The target is a bacterial anti-sigma factor antagonist, a member of a family of small proteins that help regulate transcription. The site considered here is mostly helical, with neighbouring loops and a little strand, and it mixes hydrophobic side chains with polar and charged ones. The binder is a nanobody, followed through a ranked series of variants.

Target sequence: MAELNIKERQAGDVVILDMGGRITIGEGSVTLRTAIRRLLEEGKKRILLNLAGVGYIDSSGIGELVSSYTAIGKEGGQLKLLNLTQKLQDLLAITKLLTVFDVYESETEALNSYK

Starting nanobody: EVQLVESGGGVVQPGGSLRLSCAASGFTFRDIIDYWYRQAAGIERELIASIFNTGSATYVDSVKGRFTISRDNSENTMYLQMNSLRAEDTGLYYCAKLYLVRNPVNPDVYNVIDVWGQGTLVTVSS

Structure prediction before any mutation:
């Protein structure tokens, strides 16, 4: 069972979510949604998803990424992506979602982008 | 502006089959993901199947092997084939679509839109 696990870090005003496993229909997508909802309820509006450990994502998982992006944006925040695997980068490119998300390959650059 | 209309719901006995259709009208720049949700009385809407514009589909365990989501791009229609229906499959079934449109101010930027149909009722009873 390749559950999504999320480990939370804080860097200044930015919450970093170190993610590992799968973002898929059911438990994976719910785990991500639950984490984002909790952070927004706590007033955290600057959220960086570290996707280096995410080995698989399906259409439900992509939909959840988009929903999280939209929800954070409605609260005046910013969701950004860090360390896409090649598979996820290819998926976002073919779906044209690279034109929607801000993507970084450097945590330092990602954190500076919130300033 | 995209509108979605579901059809094909009805009353069926346990073990039976139904095919739901979701017809889309209007223009999108790029469709990304199509979904089927269902909602039983008193329960939150549940995502049960989704499919990428490339044809890759995923299902929740409770319907895997029994339901098949598909698309017909030439008819601008999505389908849900439901086989081996059970009483717990009773509910209102919604289609939804995630798609891109160009930003009207900056056409190099895309906005992401989701849209929902009104639902079609499926009743599985003996």
């Amino acid at each position: 069972m390749a559950e999504l696990n999320i480990k939370e870090r804080q860097a200044g005003d930015v919450v970093i979510l170190d993610m590992g496993g799968r973002i898929t229909i059911g438990e994976g997508s719910v785990t991500l949604r639950t984490a984002i909802r909790r952070l927004l309820e706590e007033g955290k509006k600057r959220i960086l998803l570290n996707l280096a450990g995410v080995g698989y994502i399906d259409s439900s998982g992509i939909g959840e990424l988009v929903s999280s992006y939209t929800a954070i944006g409605k609260e005046g925040g910013q969701l950004k992506l860090l360390n896409l695997t090649q598979k996820l980068q290819d998926l976002l490119a073919i779906t044209k979602l690279l034109t929607v998300f801000d993507v970084y390959e450097s945590e330092t650059e990602a954190l500076n982008s919130y300033k | 502006e995209v509108q979605l209309v579901e059809s094909g719901g009805g009353v069926v006995q346990p073990g039976g089959s139904l095919r739901l259709s979701c017809a889309a009208s209007g223009f999108t720049f790029r469709d990304i993901i199509d979904y089927w949700y269902r909602q039983a009385a008193g329960i939150e809407r549940e995502l049960i199947a989704s499919i990428f514009n490339t044809g890759s589909a995923t299902y929740v365990d409770s319907v895997k092997g029994r339901f098949t989501i598909s698309r017909d791009n030439s008819e601008n229609t999505m389908y849900l084939q439901m086989n081996s229906l059970r009483a717990e499959d009773t509910g209102l079934y919604y289609c939804a679509k995630l798609y891109l449109v160009r930003n009207p101010v900056n056409p190099d930027v895309y906005n992401v839109i989701d849209v929902w149909g009104q639902g079609t009722l499926v009743t599985v009873s003996s």

Each step makes one change to the current lead, the best design so far, and is compared with it. All the structures and effects are predictions from a model, and none has been checked by experiment. Residues are numbered sequentially along each chain, rather than by an antibody scheme.

## Step 1: Y35S

The nanobody's Tyr35, in CDR1, is cut down to serine. The starting design cannot be placed reliably on the target, so the tyrosine has no contacts to describe. The variant is expected to be a weaker binder and is set aside. Its placement is uncertain too, which leaves the result without a structural explanation.

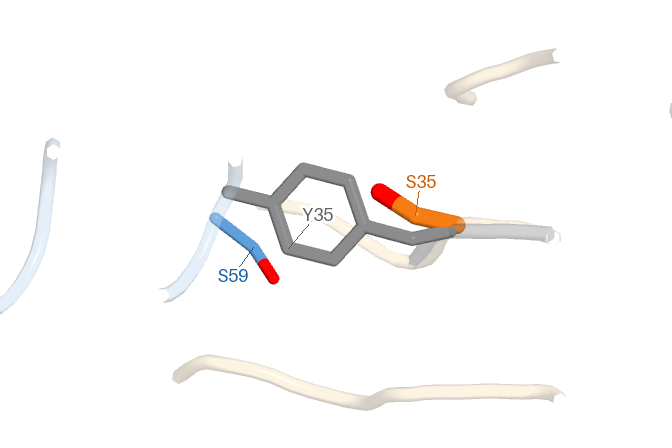
Y35S in an overlay near target Ser59, with the old side chain gray, the new one orange and the target's residues blue. Dashes in these pictures mark polar contacts in a single prediction; the discussion ignores those that don't recur across predictions.

## Step 2: I51H

In CDR2, hydrophobic Ile51 becomes a more polar histidine, again with no dependable starting contacts to consult. This version is expected to be a stronger binder, and it becomes the current lead. The nanobody now has a credible position on the target, yet His51 only grazes the target's Ser59. That contact hardly explains the gain, so the effect may be indirect, perhaps through the shape of CDR2.

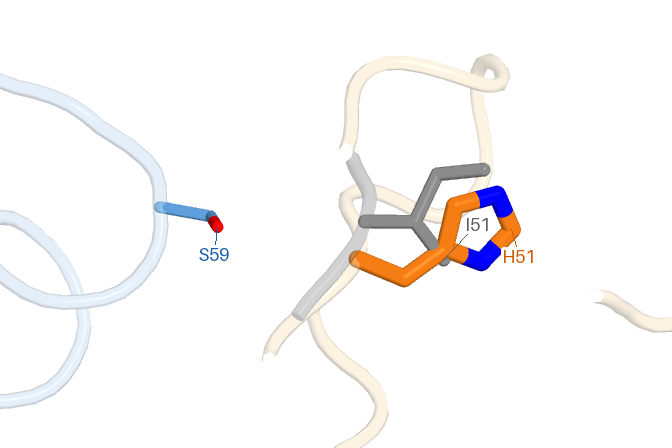
I51H beside the target's Ser59.

## Step 3: T58K

Lysine replaces Thr58, a CDR2 residue that rests against the target's Ile25 and Asp58 and hydrogen bonds to the aspartate. The result is expected to be a much weaker binder, and it no longer settles into a reliable position. A positive charge near an aspartate looks attractive, but lysine is probably too long to reproduce threonine's close fit.

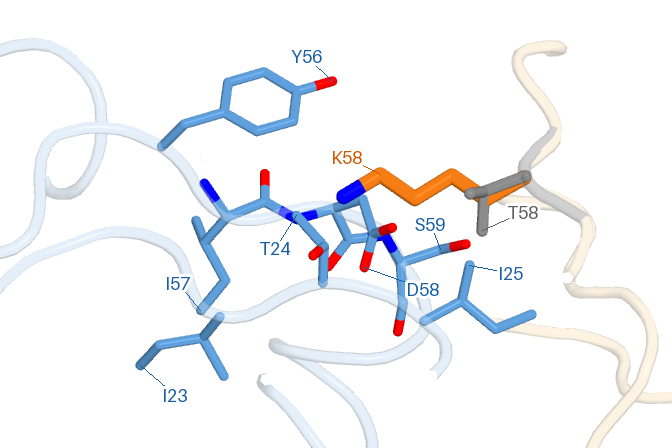
T58K superimposed near target Ile25, Asp58 and their neighbours.

## Step 4: F52N

The ring of Phe52 in CDR2 lies against the target's Asp58, Ser59, Ile62, Leu91 and Thr95. With asparagine in its place, the nanobody is expected to be a far weaker binder. No trustworthy arrangement of the complex remains. A small polar amide presumably cannot cover the hydrophobic surface that Ile62 and Leu91 offer to a phenyl ring.

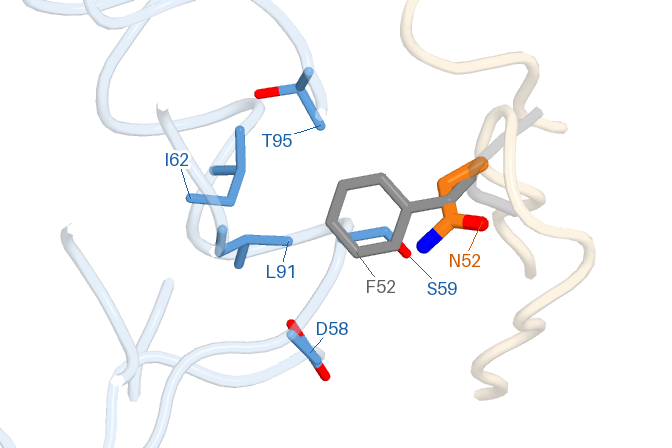
F52N overlaid among target Asp58, Ser59, Ile62, Leu91 and Thr95.

## Step 5: R30E

This change reverses the charge of CDR1's Arg30, which lies against the target's Lys96, positive beside positive. The variant is expected to be about as strong a binder as the current lead, so arginine stays. Glu30 forms a salt bridge with Lys96, and the nanobody's Ile32 gains contact with target Leu97. Water may screen these charges enough that pairing them brings little benefit.

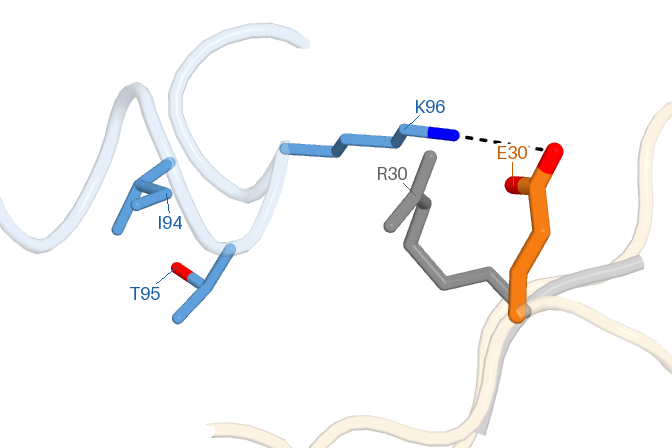
R30E with the target's Ile94, Thr95 and Lys96.

## Step 6: Y110V

Tyr110 in CDR3, which leans on the target's Thr99, is exchanged for valine. Neither a stronger nor a weaker binder is expected, and the change is not kept. Val110 makes only glancing contact with target Thr99 and Val100. Since losing the ring costs so little, its packing probably contributes little.

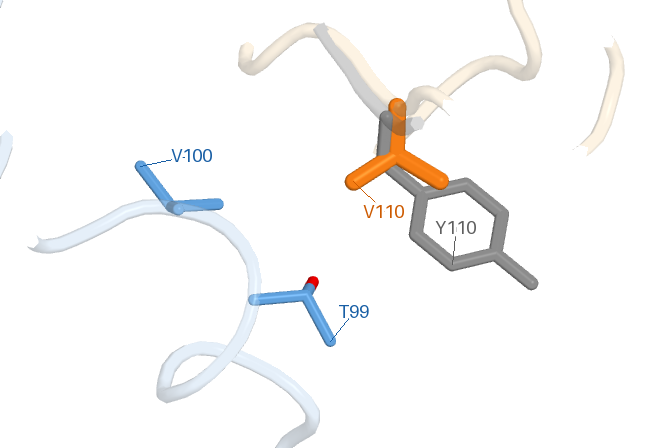
Y110V next to target Thr99 and Val100.

## Step 7: S50D

Aspartate takes the place of CDR2's Ser50, which hydrogen bonds to the target's Ser59 and to the backbone of its Ser60. A much weaker binder is expected, and the model cannot place it with confidence. The likely trouble is that a larger, charged group is costly to bury here and, unlike a hydroxyl, cannot donate a hydrogen bond.

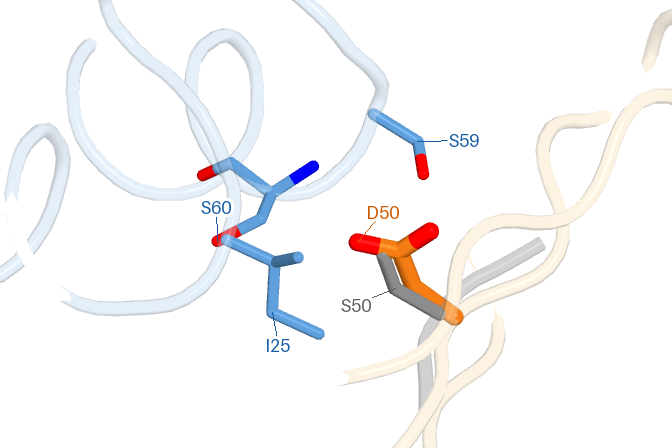
S50D superimposed beside target Ile25, Ser59 and Ser60.

## Step 8: Y35H

In the current lead, Tyr35 just brushes the target's Gly63. Swapping it for histidine gives what is expected to be a far weaker binder, with no dependable position on the target. So light a contact does not account for the loss. As serine also fares poorly here, the tyrosine may support the nanobody's own binding surface in a way that smaller residues cannot.

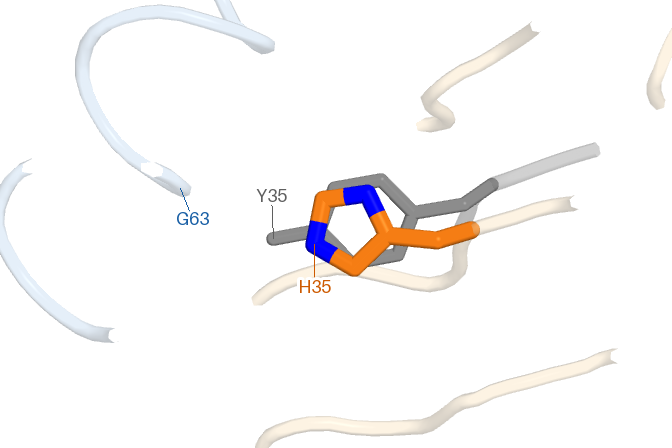
Y35H near the target's Gly63.

## Step 9: Y59R

CDR2's Tyr59, in marginal contact with the target's Ile25, becomes arginine. The nanobody is expected to be a similarly strong binder either way, and the tyrosine is retained. Arg59 skims the same isoleucine, which suggests that this side chain lies at the margin of the interface, where a charge is easily accommodated.

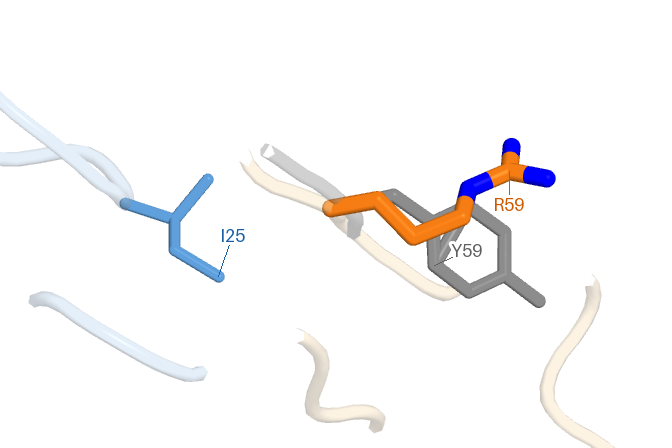
Y59R alongside target Ile25.

## Step 10: Y110S

Serine now replaces the nanobody's Tyr110, removing the ring that rests on target Thr99. This variant is expected to be a stronger binder and takes over as the current lead.

Ser110 stays against Thr99 and hydrogen bonds to it, including a bond from backbone to backbone. Elsewhere, the nanobody's Ser50 gains a backbone hydrogen bond to target Ser59. Valine brings no such benefit at position 110, so removing bulk seems insufficient: a compact polar residue probably lets the loop approach and bond.

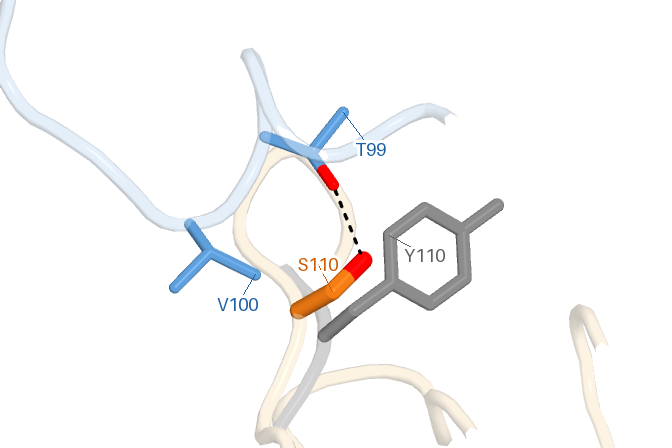
Y110S with the target's Thr99 and Val100.

## Step 11: F52L

Leucine, hydrophobic but not aromatic, stands in for the nanobody's Phe52, which spans target Asp58, Ser59, Ile62, Leu91 and Thr95. The change is expected to make a weaker binder. Leu52 keeps only the packing against Ser59. The nanobody also loses Ser50's backbone hydrogen bond to that serine and Thr58's hydrogen bond to target Asp58. Taken with the asparagine result, this suggests that the broad ring both fills the site and steadies its neighbours.

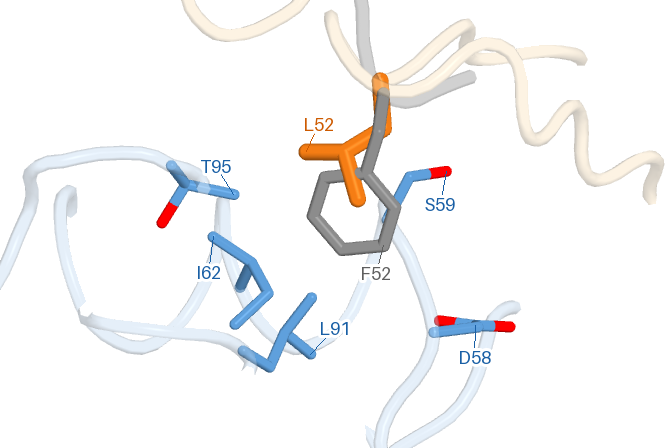
F52L amid target Asp58, Ser59, Ile62, Leu91 and Thr95.

## Step 12: V109K

Val109 in CDR3 scarcely reaches the target's Thr99. With lysine there, the design is expected to be a stronger binder, and the change is carried forward. Lys109 forms a salt bridge with target Asp102, while the nanobody's Ile32 picks up contact with target Leu97. The salt bridge is the likelier cause, because the same Ile32 contact appears with R30E without a net gain.

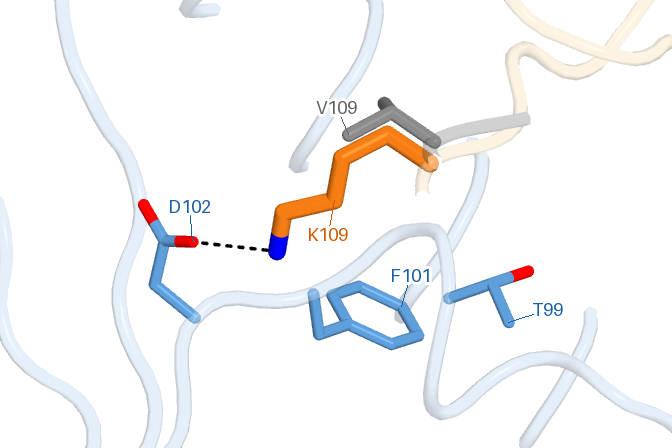
V109K near target Thr99, Phe101 and Asp102.

## Step 13: L98I

CDR3's Leu98 sits against the target's Val66 and is changed to its isomer, isoleucine. The variant is expected to be a weaker binder than the current lead. Ile98 still meets Val66, but the nanobody's Ser50 loses its backbone hydrogen bond to target Ser59 and its bond to the backbone of target Ser60. Branching closer to the main chain may shift the nanobody enough to disturb bonds elsewhere.

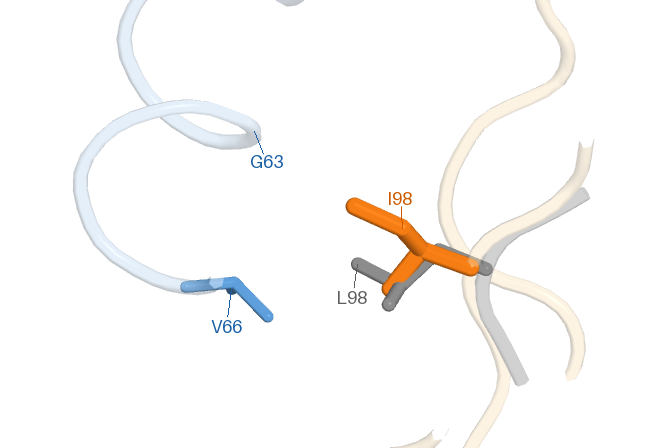
L98I beside the target's Gly63 and Val66.

## Step 14: I33V

Valine trims one carbon from Ile33, a CDR1 residue nestled against the target's Ser59 and Ile62. The outcome is expected to be a much weaker binder. Val33 still contacts Ser59 but falls short of Ile62. The missing carbon probably leaves a gap in the hydrophobic patch that the nanobody's Phe52 also covers.

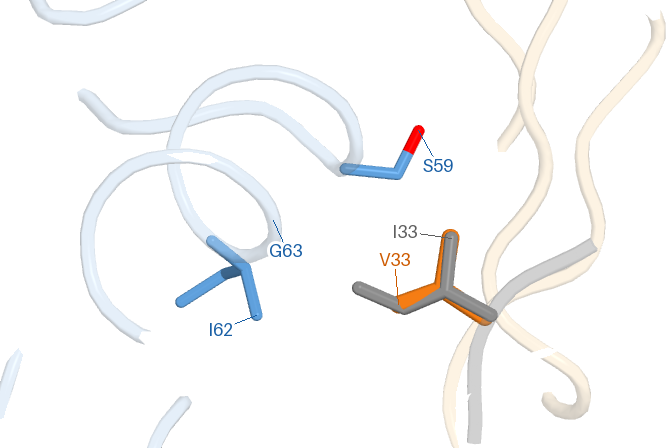
I33V with target Ser59, Ile62 and Gly63.

## Step 15: Y59H

Histidine is substituted for the nanobody's Tyr59, which lightly touches target Ile25. This is expected to be a binder of much the same strength, and the current lead stands. His59 makes the same faint contact. With tyrosine, arginine and histidine all performing alike, the target appears to ask little of this position.

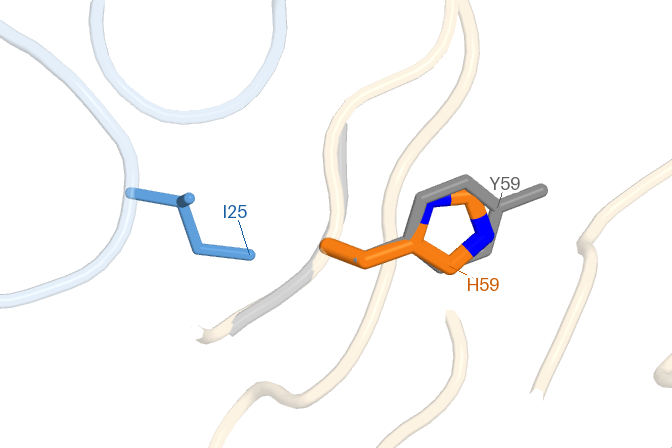
Y59H next to the target's Ile25.

## Step 16: I32Q

Ile32 in CDR1, which presses on the target's Thr95 and Leu97, becomes glutamine. A far weaker binder is expected. Gln32 merely brushes target Thr95 and Lys96, and its neighbour Ile33 comes away from target Ser59. The nanobody's Leu100 gains contact with target Leu97, apparently without making up the difference. A polar amide seems a poor match for a surface that suits a branched hydrocarbon.

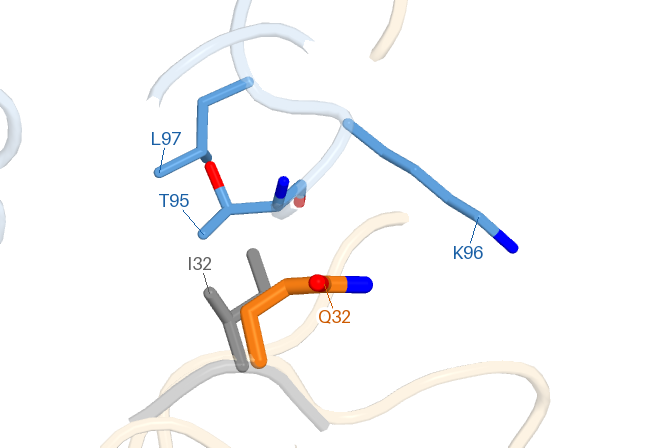
I32Q alongside target Thr95, Lys96 and Leu97.

## Step 17: T58L

Leucine replaces the nanobody's Thr58, which touches target Ile25 and Asp58 and hydrogen bonds to the latter. This design is expected to be a much weaker binder. It sits differently on the target, with Leu58 against the target's Val66, Tyr69 and Val100. Both leucine and lysine are larger than threonine and lack its hydroxyl, so the original arrangement probably relies on a short hydrogen-bonding side chain here.

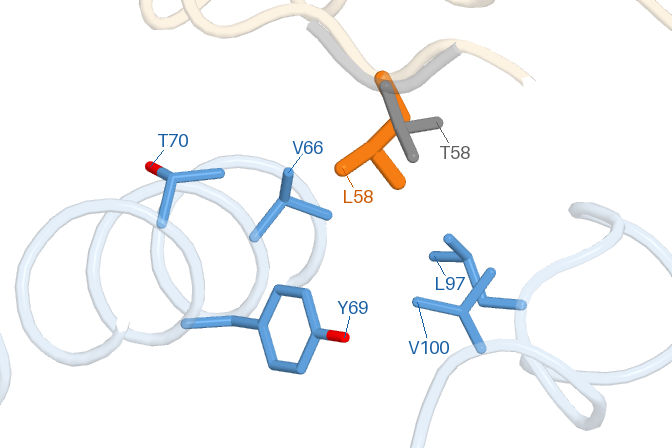
T58L in an overlay with target Val66, Tyr69, Thr70, Leu97 and Val100.

## Step 18: S110N

CDR3's Ser110, which lies against target Thr99 and hydrogen bonds to it, is changed to asparagine. The variant is expected to be a comparable binder, so serine remains. Asn110 preserves the packing and the hydrogen bonds, including the one between backbones. This fits the idea that the position suits a compact polar residue, whether it carries a hydroxyl or an amide.

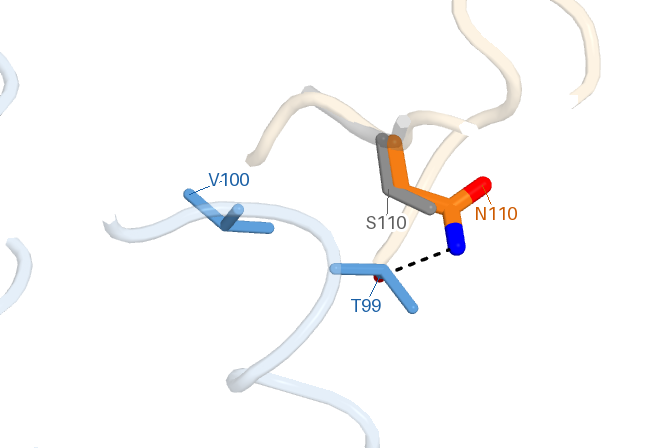
S110N beside target Thr99 and Val100.

## What the target wants

The best design overall combines I51H, V109K and Y110S. It is expected to be a far stronger binder than the start, and its interface is predicted with confidence.

Final nanobody: EVQLVESGGGVVQPGGSLRLSCAASGFTFRDIIDYWYRQAAGIERELIASHFNTGSATYVDSVKGRFTISRDNSENTMYLQMNSLRAEDTGLYYCAKLYLVRNPVNPDKSNVIDVWGQGTLVTVSS

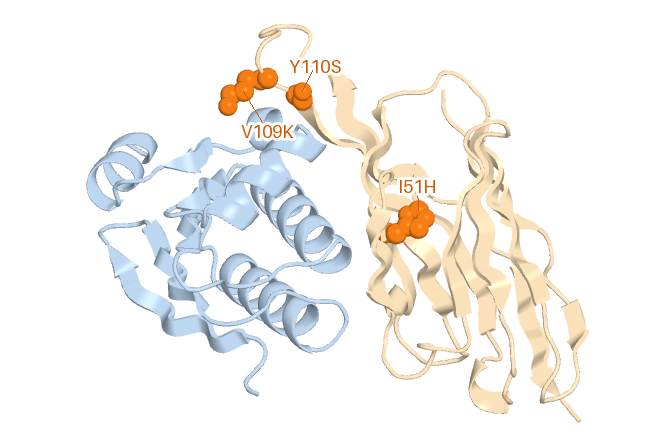
The whole final complex, with the target pale blue, the nanobody pale orange and the side chains that differ from the start as orange spheres.

The predictions favor a closely fitted hydrophobic centre. The nanobody's aromatic Phe52 covers target Ile62, Leu91 and Thr95, its Ile33 reaches target Ile62, and its Ile32 lies on target Thr95 and Leu97. Against the target's Val66, leucine is preferred to isoleucine at nanobody position 98. The nanobody's Val112 also meets that valine, and its framework residues Leu47 and Val60 meet target Ile25, though no step tests these positions.

Around this centre, the predictions favor compact hydrogen-bonding residues on the nanobody: Ser50 for target Ser59 and Ser60, Thr58 for target Asp58, and serine or asparagine at 110 for target Thr99. A lysine at 109 supplies a partner for target Asp102. The nanobody's His51 and Tyr35 are also preferred, for reasons their slight contacts do not reveal, while its positions 30 and 59 tolerate the alternatives tried.

The changes to avoid, on these predictions, are shrinking the central hydrophobic residues or making them polar, putting bulk or charge at nanobody positions 50 and 58, and giving up the tyrosine at 35. Even a conservative swap in the centre, such as one carbon fewer or a shifted branch, can be expected to weaken binding.